User: The target is Pep a2: MKTAVPCYYHLDVEVSPERVVQVSRILAAHLRYWDLETLVEPVRRGAEMLLRAIDTHATDKNTSIEMWWNGQHLITAVGDNDRALRPDRELRDCLRHLAAMSDGWGCCATGNGSKVIWFSQRARAAERAPLVPAAPAPSLREARRVPRAVPVTAPAETAPAREGVLEGAR

The starting minibinder is: SKKLWFFFGGEVDPDFFLSFMAYHLLKFLLKNKDEDNDASVIAIDEDGTEYEFSAEDLGIDPNNYDESDLDDFL

Predicted structure:
Amino acid sequence: MKTAVPCYYHLDVEVSPERVVQVSRILAAHLRYWDLETLVEPVRRGAEMLLRAIDTHATDKNTSIEMWWNGQHLITAVGDNDRALRPDRELRDCLRHLAAMSDGWGCCATGNGSKVIWFSQRARAAERAPLVPAAPAPSLREARRVPRAVPVTAPAETAPAREGVLEGAR
Amino acid sequence: SKKLWFFFGGEVDPDFFLSFMAYHLLKFLLKNKDEDNDASVIAIDEDGTEYEFSAEDLGIDPNNYDESDLDDFL
């Protein structure tokens, strides 16, 4: 059972103070089902922090939470569509704390205020399993990494939170 | 063409991130299926360095995709 990776979990919620507590407990239960007890506390902290920020600042409180476990790393992602909830403003302190408490972190954004804020934890060596892709996809392995400067003036659909996310991580 | 902006920091597993980016690009394409199929991911690290990944770079056929393809990246 524990070696059957990857694992994925998805939950939709309308955030409220009561739902933050309920979601936190649900995520903990799923992590225990995946035999990832050591990740329970940091995932709960990160998720609660983001959900409380949504509860406090967002008008649209409809939210998605996702977890990916690949046998080595767990990614936890919280998706939000509220334009008033900005990673470079209302979420800046959360992103700073996530960067300090997580092995990896980030924000994935589109131009319409839709965004996913994510953070990751690496499992202890005893909990890890080898990554076993069905077959290496050549396009994924050959994905180009080409540095270029980002223009000061972004397209209308550029994520509004790019500078705040970078600043929040420092 | 459309861009999905992806900011990241810290220590990340590259193969896991490729799948994570692919999953979110595919979700974006499915949501905007009536529009231009020419979409990509711009990933930006803590130093401001940009990495561009086309749909094809991430294993998505830009001319033939559907919701069942999401499972390829989970």
């Amino acid at each position: 059972m524990k070696t059957a990776v990857p694992c994925y979990y998805h939950l939709d919620v309308e955030v409220s103070p009561e739902r933050v507590v309920q979601v936190s407990r649900i995520l903990a239960a799923h992590l225990r089902y995946w035999d990832l007890e050591t990740l329970v506390e940091p995932v709960r902290r990160g998720a609660e922090m983001l959900l409380r920020a949504i509860d406090t600042h967002a008008t649209d409180k409809n939210t998605s939470i996702e977890m990916w476990w690949n046998g080595q790393h767990l990614i936890t992602a919280v998706g939000d569509n509220d334009r008033a909830l900005r990673p470079d403003r209302e979420l800046r302190d959360c992103l700073r704390h996530l960067a300090a408490m997580s092995d990896g972190w980030g924000c994935c954004a589109t131009g319409n205020g839709s965004k996913v804020i994510w953070f990751s934890q690496r499992a202890r060596a005893a909990e890890r399993a080898p990554l076993v892709p069905a077959a290496p996809a050549p396009s994924l392995r050959e994905a180009r990494r080409v540095p270029r400067a980002v223009p000061v003036t972004a397209p209308a659909e550029t994520a509004p939170a790019r500078e705040g996310v970078l600043e929040g991580a420092r | 063409s459309k861009k999905l902006w992806f900011f990241f920091g810290g220590e990340v597993d590259p193969d896991f991130f490729l799948s994570f980016m692919a999953y979110h690009l595919l979700k974006f394409l499915l949501k905007n299926k009536d529009e231009d199929n020419d979409a990509s991911v711009i990933a930006i690290d803590e130093d401001g360095t940009e990495y561009e990944f086309s749909a094809e770079d991430l294993g998505i056929d830009p001319n033939n995709y559907d919701e069942s393809d999401l499972d390829d990246f989970l």

Model: All structures and binding effects here are predicted, not measured.

User: The first step changes binder phenylalanine 16 to leucine and glutamate 50 to asparagine. Phe16 rests against target Trp68, Asn70, His73 and Ile75; Glu50 only grazes the target. Would this mature affinity?

Model: Yes, predicted affinity improves, making this the baseline. Leu16 keeps those partners, suggesting that an aliphatic side chain suffices. Asn50 meets target Ala149, and binder His24 replaces Tyr23 in hydrogen bonding to target Glu66. Neither substitution can be credited alone.

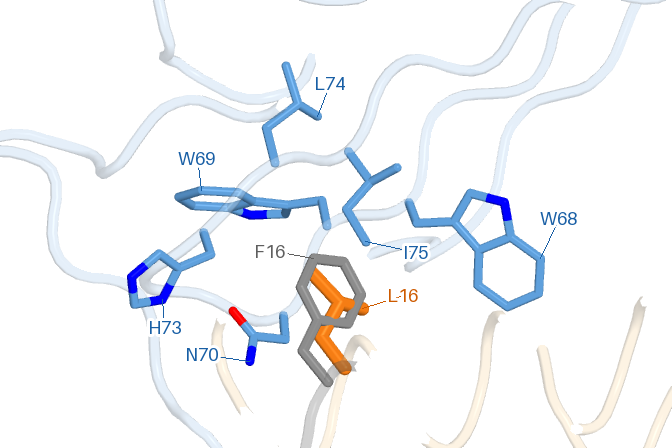
Phenylalanine 16 (gray, old) to leucine (orange, new), with target Trp68, Asn70, His73 and Ile75 in blue. Here and below, any dashes link polar atoms that lie close in one sampled model; the text counts only contacts that most of the models share.

User: Binder Trp5 pairs backbones with target Ala109, and Asp15 brushes target Ser139. Does changing tryptophan 5 to threonine, aspartate 15 to isoleucine and asparagine 50 to glutamate weaken or strengthen binding?

Model: Neither; predicted binding is steady, so the baseline stays. The binder shifts, and Ile15 and Glu50 make no lasting contact. Thr5 keeps the backbone hydrogen bond, which presumably needs no particular side chain.

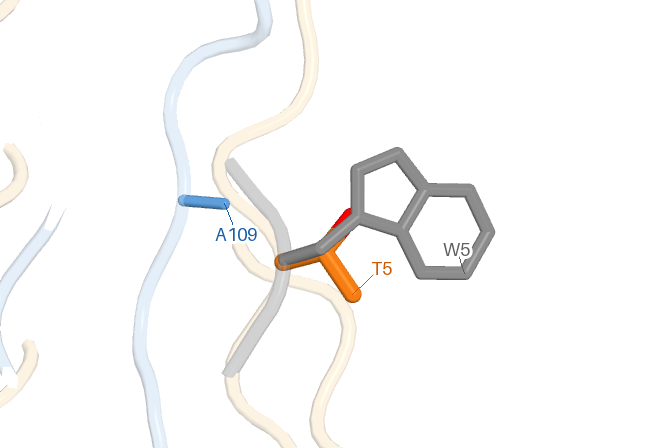
Tryptophan 5 to threonine, overlaid beside target Ala109.

User: In the binder's first helix, Leu16 covers the target's Trp68 patch and Leu18 touches target Ser139 and Leu140. Should leucine 16 to valine with leucine 18 to arginine be avoided?

Model: Yes, predicted binding drops sharply. In a shifted pose, Val16 loses target Trp68 and His73, and Arg18 has no stable partner. Valine may be too short, though either substitution could be responsible.

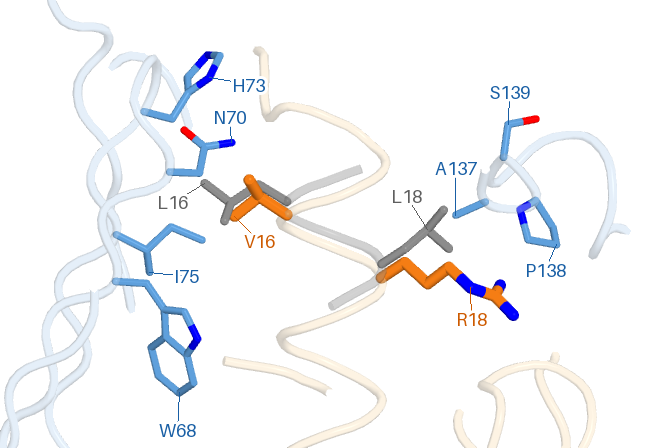
Leucine 16 to valine and leucine 18 to arginine, with target Trp68, Ile75 and Ser139.

User: Binder Phe7 pairs backbones with target Cys107, while Thr49 lacks a steady contact. So if I change phenylalanine 7 to leucine and threonine 49 to serine, does binding go down?

Model: Yes, it is predicted to drop. Leu7 keeps the pairing and Ser49 skims target Arg144, but the binder moves and its Phe53 leaves target Ala143. The cause is unclear.

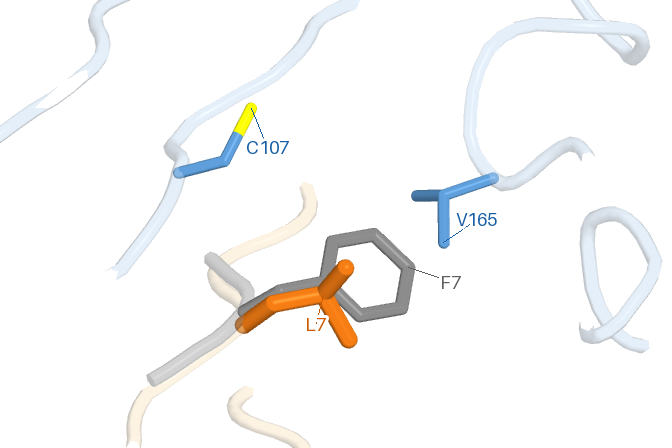
Phenylalanine 7 to leucine, overlaid near target Cys107 and Val165.

User: Next come leucine 16 to histidine, glutamate 46 to phenylalanine and glutamate 52 to tyrosine. Leu16 occupies its patch, Glu46 grazes target Trp105, and Glu52 has no regular partner. Is this variant predicted to strengthen or weaken binding?

Model: It is predicted to weaken it, although His16 keeps leucine's partners, Phe46 lies against target Trp105 and Pro160, and Tyr52 brushes target Arg144. Polar histidine may suit the partly hydrophobic patch less well.

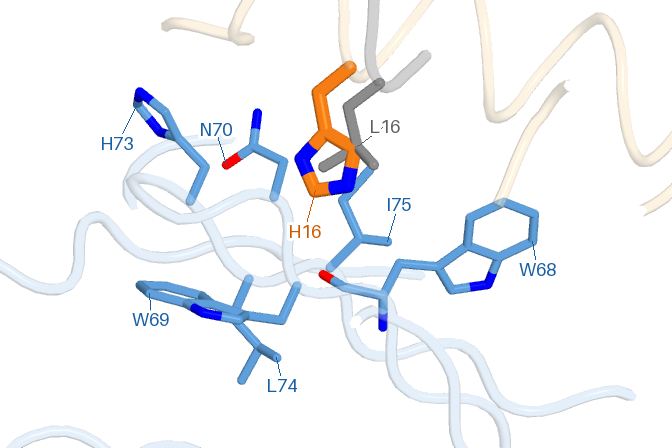
Leucine 16 to histidine, with target Trp68, Asn70, His73 and Ile75.

User: What would you expect from leucine 16 to threonine, leucine 58 to aspartate and leucine 74 to tyrosine? Leu16 and Leu74 share target Trp68, Leu74 also touches target Tyr8, and Leu58 has no consistent contact.

Model: They are predicted to weaken binding substantially. Thr16 hydrogen bonds to target Asn70 and Asp58 remains unengaged, but both Thr16 and Tyr74 lose target Trp68. That lost hydrophobic packing may outweigh the new bond.

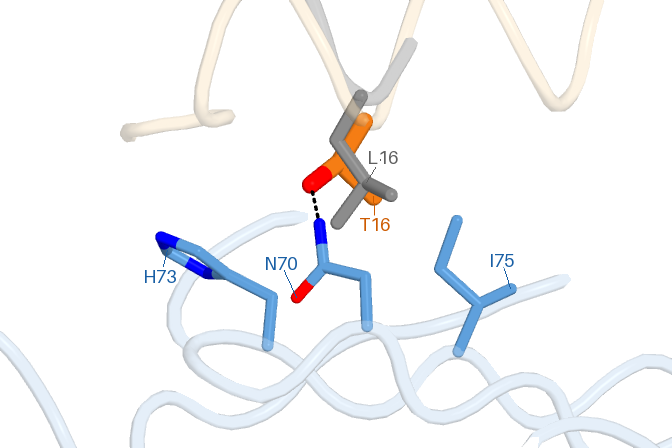
Leucine 16 to threonine, overlaid near target Asn70, His73 and Ile75.

User: Binder Phe20 nestles among target Trp68, Ile75, Ala77 and Trp118; Phe53 meets target Leu140 and Ala143. Would phenylalanine 20 to tyrosine with phenylalanine 53 to histidine mature affinity?

Model: No, predicted affinity erodes severely, and no reliable bound arrangement emerges. Both substitutions add polarity at hydrophobic contacts, a plausible cause.

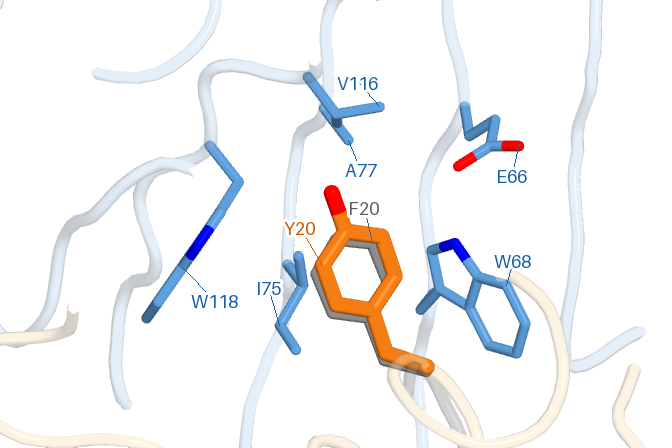
Phenylalanine 20 to tyrosine, placed on the baseline pose among target Trp68, Ile75, Ala77 and Trp118.

User: Binder Tyr23 hydrogen bonds to target Tyr8 and leans on target Trp68; Asn50 touches target Ala149. Does tyrosine 23 to isoleucine with asparagine 50 to leucine weaken or strengthen binding?

Model: It greatly weakens modelled binding. The pose moves and Leu50 disengages. Ile23 still reaches Trp68 but has no hydroxyl to bond with, which may contribute.

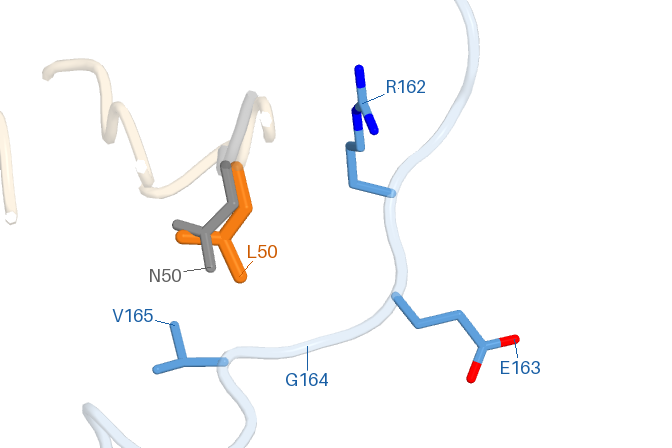
Asparagine 50 to leucine, overlaid near target Arg162 through Val165.

User: Should I avoid combining binder phenylalanine 7 to tyrosine, phenylalanine 8 to tyrosine and leucine 74 to glutamine? Phe7 pairs with target Cys107, Phe8 contacts target Trp118, and Leu74 touches target Tyr8 and Trp68.

Model: No, this boosts predicted binding and becomes the baseline. Tyr7 adds packing against target Pro160, binder Tyr8 retains Trp118, and Gln74 keeps only target Tyr8. The added packing may help, but no substitution is isolated.

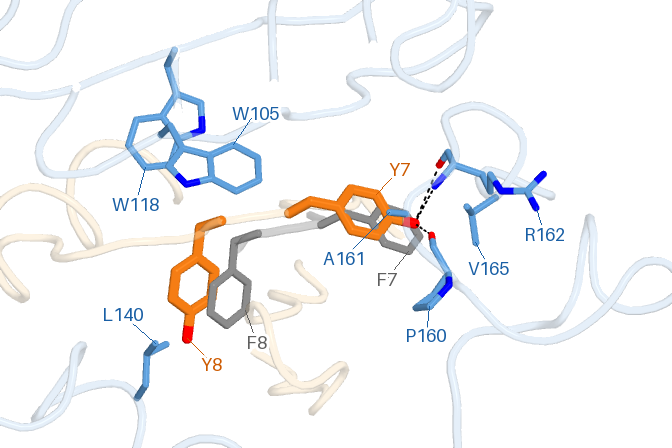
Phenylalanines 7 and 8 to tyrosine, with target Trp105, Trp118 and Pro160.

User: Binder Lys3 has no stable partner, Pro14 touches target Ala137, and Leu16 now meets target Pro6, Asn70, His73 and Ile75. If I change lysine 3 to tryptophan, proline 14 to methionine and leucine 16 to histidine, does binding go down?

Model: Yes, computed binding falls steeply. The binder repositions, Trp3 skims target Ala109 and Thr110, and Met14 loses contact. His16 trades target Pro6 for Trp68. Its polarity or the missing proline could be the cost.

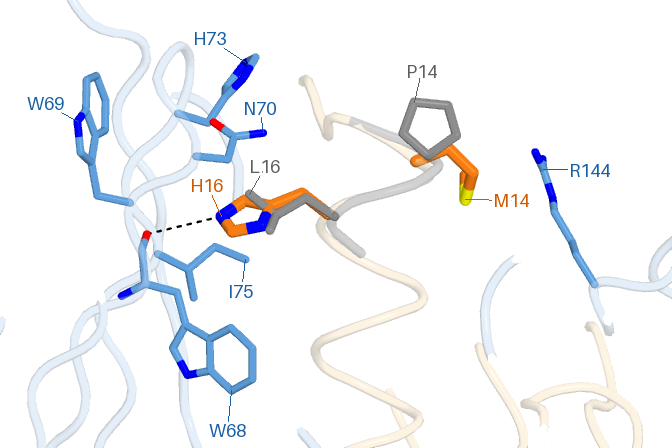
Leucine 16 to histidine and proline 14 to methionine, overlaid near target Trp68, His73 and Arg144.

User: Phe20 sits in its hydrophobic pocket and Phe53 against target Leu140. Is phenylalanine 20 to glutamate with phenylalanine 53 to isoleucine predicted to strengthen or weaken binding?

Model: It is predicted to weaken it drastically, and the binder cannot be placed with confidence. Burying a charge in that pocket is probably costly, though Ile53 may contribute.

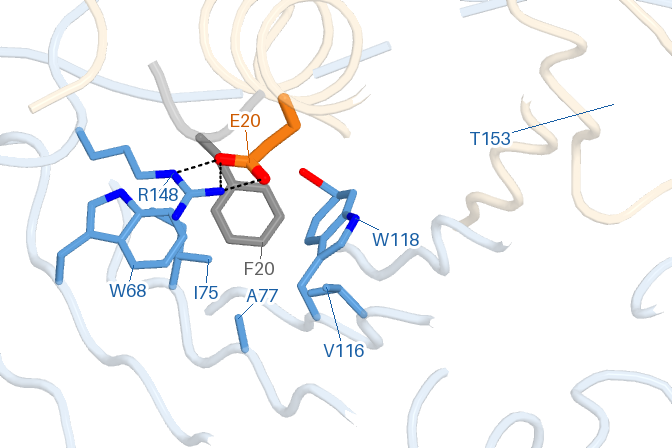
Phenylalanine 20 to glutamate, with target Trp68, Ile75, Ala77 and Trp118.

User: What would you expect from phenylalanine 20 to isoleucine, in the same pocket, plus asparagine 50 to phenylalanine? Asn50 now just brushes target Val146, Arg148 and Ala149.

Model: The pair is expected to weaken binding. Phe50 gains target Val150, but Ile20 keeps only target Trp118, and binder Glu11 loses its salt bridge as the pose shifts. Isoleucine likely underfills the pocket.

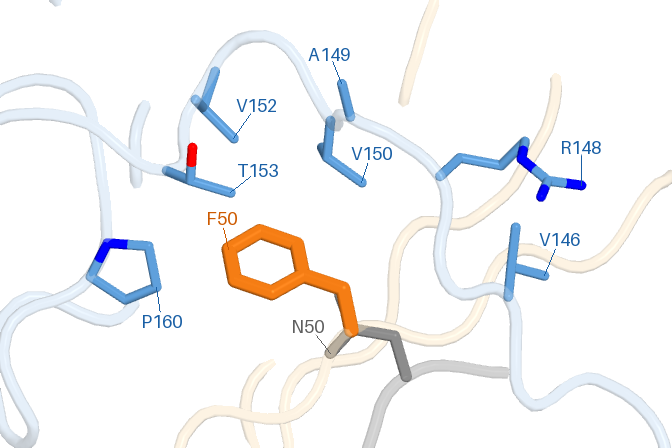
Asparagine 50 to phenylalanine, with target Val146, Arg148, Ala149 and Val150.

User: Binder Phe28 rests on target Thr110, while Tyr65 makes no lasting contact. Would phenylalanine 28 to tyrosine with tyrosine 65 to isoleucine count as affinity-maturing?

Model: No, expected affinity erodes badly. The binder shifts, Tyr28 scarcely reaches Thr110, and Ile65 stays unengaged. The hydroxyl may fit poorly, or Ile65 may disturb the binder's fold; the contacts cannot settle it.

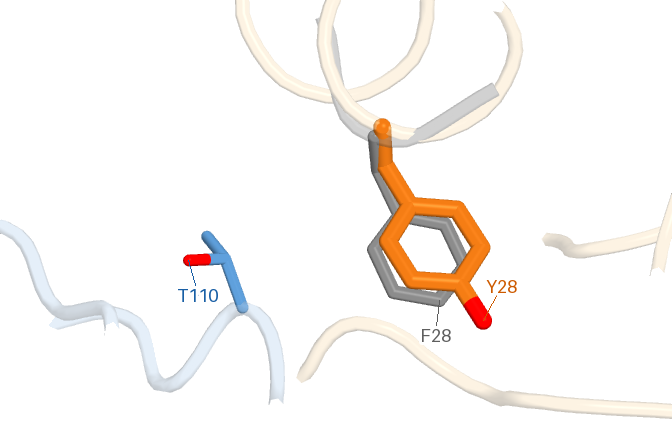
Phenylalanine 28 to tyrosine, overlaid beside target Thr110.

User: Binder Trp5 pairs with target Ala109, and Ser19 grazes target Met1. Does tryptophan 5 to isoleucine with serine 19 to arginine weaken or strengthen binding?

Model: It strengthens predicted binding, giving a new baseline. In the adjusted pose, Ile5 loses the backbone bond and Tyr7 leaves target Pro160, but Arg19 lies against target Pro6 and Trp68. Its long side chain may extend the helix's grip, though the effects cannot be separated.

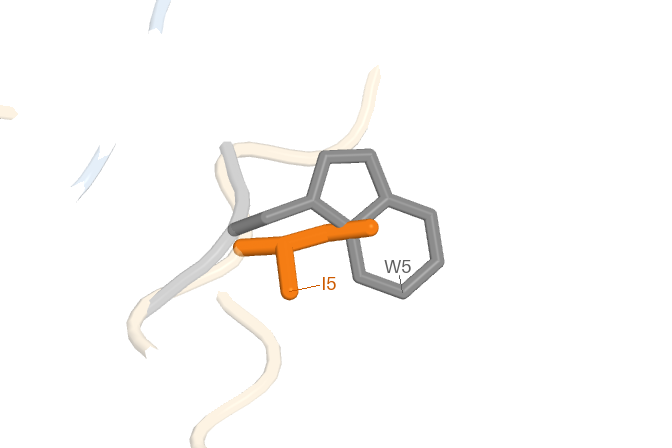
Tryptophan 5 to isoleucine, overlaid, with no target residue near enough to draw.

User: Binder Glu11, in a loop, bonds to target Asp103's backbone and forms a salt bridge with target Arg122; Phe28 meets target Thr110. Should glutamate 11 to tyrosine with phenylalanine 28 to isoleucine be avoided?

Model: Yes, modelled binding drops. The pose changes, with Tyr11 adding target His73 and a backbone bond to target Gly104, while Ile28 retains Thr110. Losing the salt bridge may outweigh those gains.

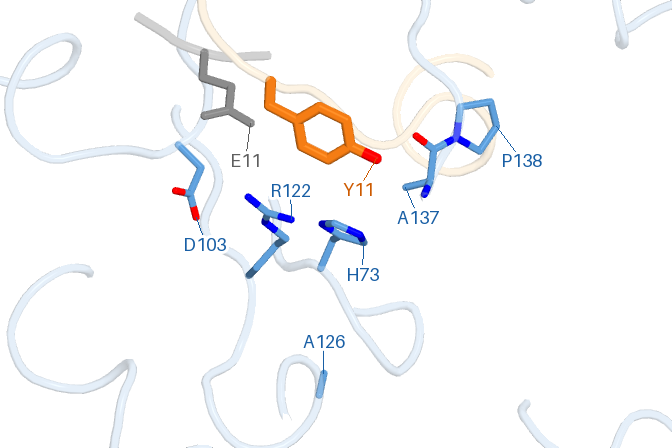
Glutamate 11 to tyrosine, with target His73, Asp103 and Arg122.

User: Binder His24 hydrogen bonds to target Glu66 and contacts target Val116; Phe73 skims target Trp68. If I change histidine 24 to tyrosine and phenylalanine 73 to leucine, does binding go down?

Model: No, it is predicted to hold steady, and the baseline stays. Despite a shift, both replacements keep those contacts. Tyrosine apparently supplies a ring and hydrogen bond donor much as histidine does.

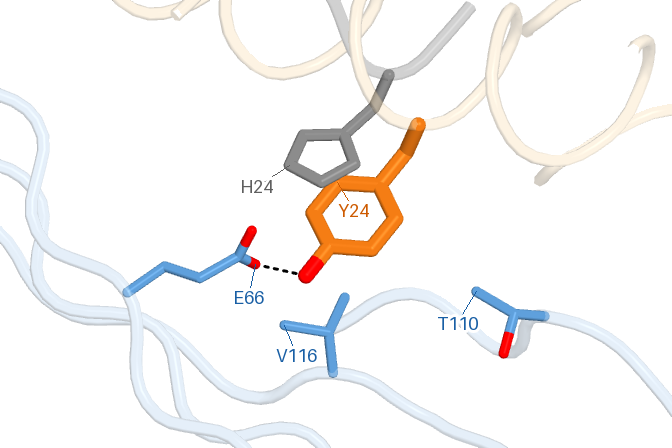
Histidine 24 to tyrosine, with target Glu66, Thr110 and Val116.

User: Binder Ile5 brushes target Cys107 through Ala109, Glu11 bridges to target Arg122, and Arg19 covers target Pro6 and Trp68. Is changing isoleucine 5 to methionine, glutamate 11 to lysine and arginine 19 to glutamate predicted to strengthen or weaken binding?

Model: It is predicted to weaken it greatly. The binder moves and Met5 regains the backbone bond to Ala109, but Lys11 cannot bridge to Arg122 and Glu19 disengages. The charge reversals are the likeliest causes.

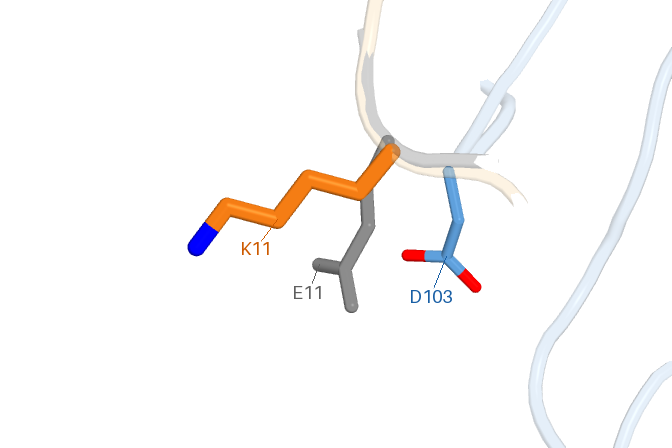
Glutamate 11 to lysine, overlaid beside target Asp103.

User: Which design is best overall?

Model: The current baseline: SKKLIFYYGGEVDPDLFLRFMAYHLLKFLLKNKDEDNDASVIAIDEDGTNYEFSAEDLGIDPNNYDESDLDDFQ

It carries Ile5, Tyr7, Tyr8, Leu16, Arg19, Asn50 and Gln74. Its predicted binding is far better than the starting design's, with a confidently modelled interface.

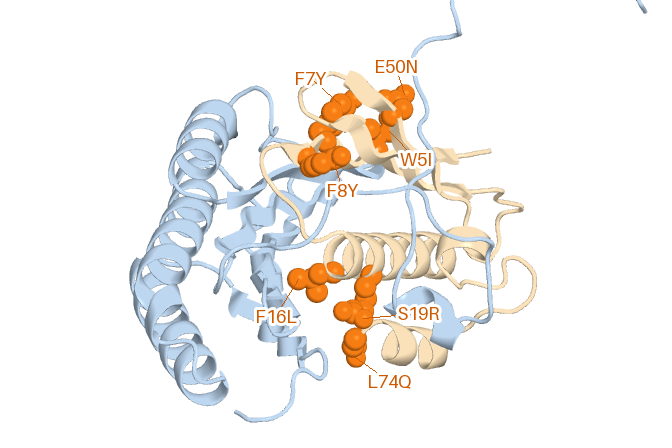
The final complex, with the target pale blue, the binder pale orange and substituted side chains as orange spheres.

User: What does this target want from a binder?

Model: The predictions favor a binder strand whose positions 7 and 9 pair backbones with target Cys107 and Trp105, with aromatics at 7 and 8, followed by an acidic residue at 11 facing target Arg122.

On the binder's helix, they favor leucine at 16 and phenylalanine at 20 against the hydrophobic surface around target Trp68, Ile75 and Trp118. Around these sit arginine at 19, tyrosine at 23 bonding to target Tyr8, histidine or tyrosine at 24 bonding to target Glu66, and phenylalanine at 28.

They disfavor shorter or polar side chains at binder positions 16 and 20, losing the acid at 11, and trading this central packing for peripheral contacts. Because the substitutions come in groups, each preference remains an inference.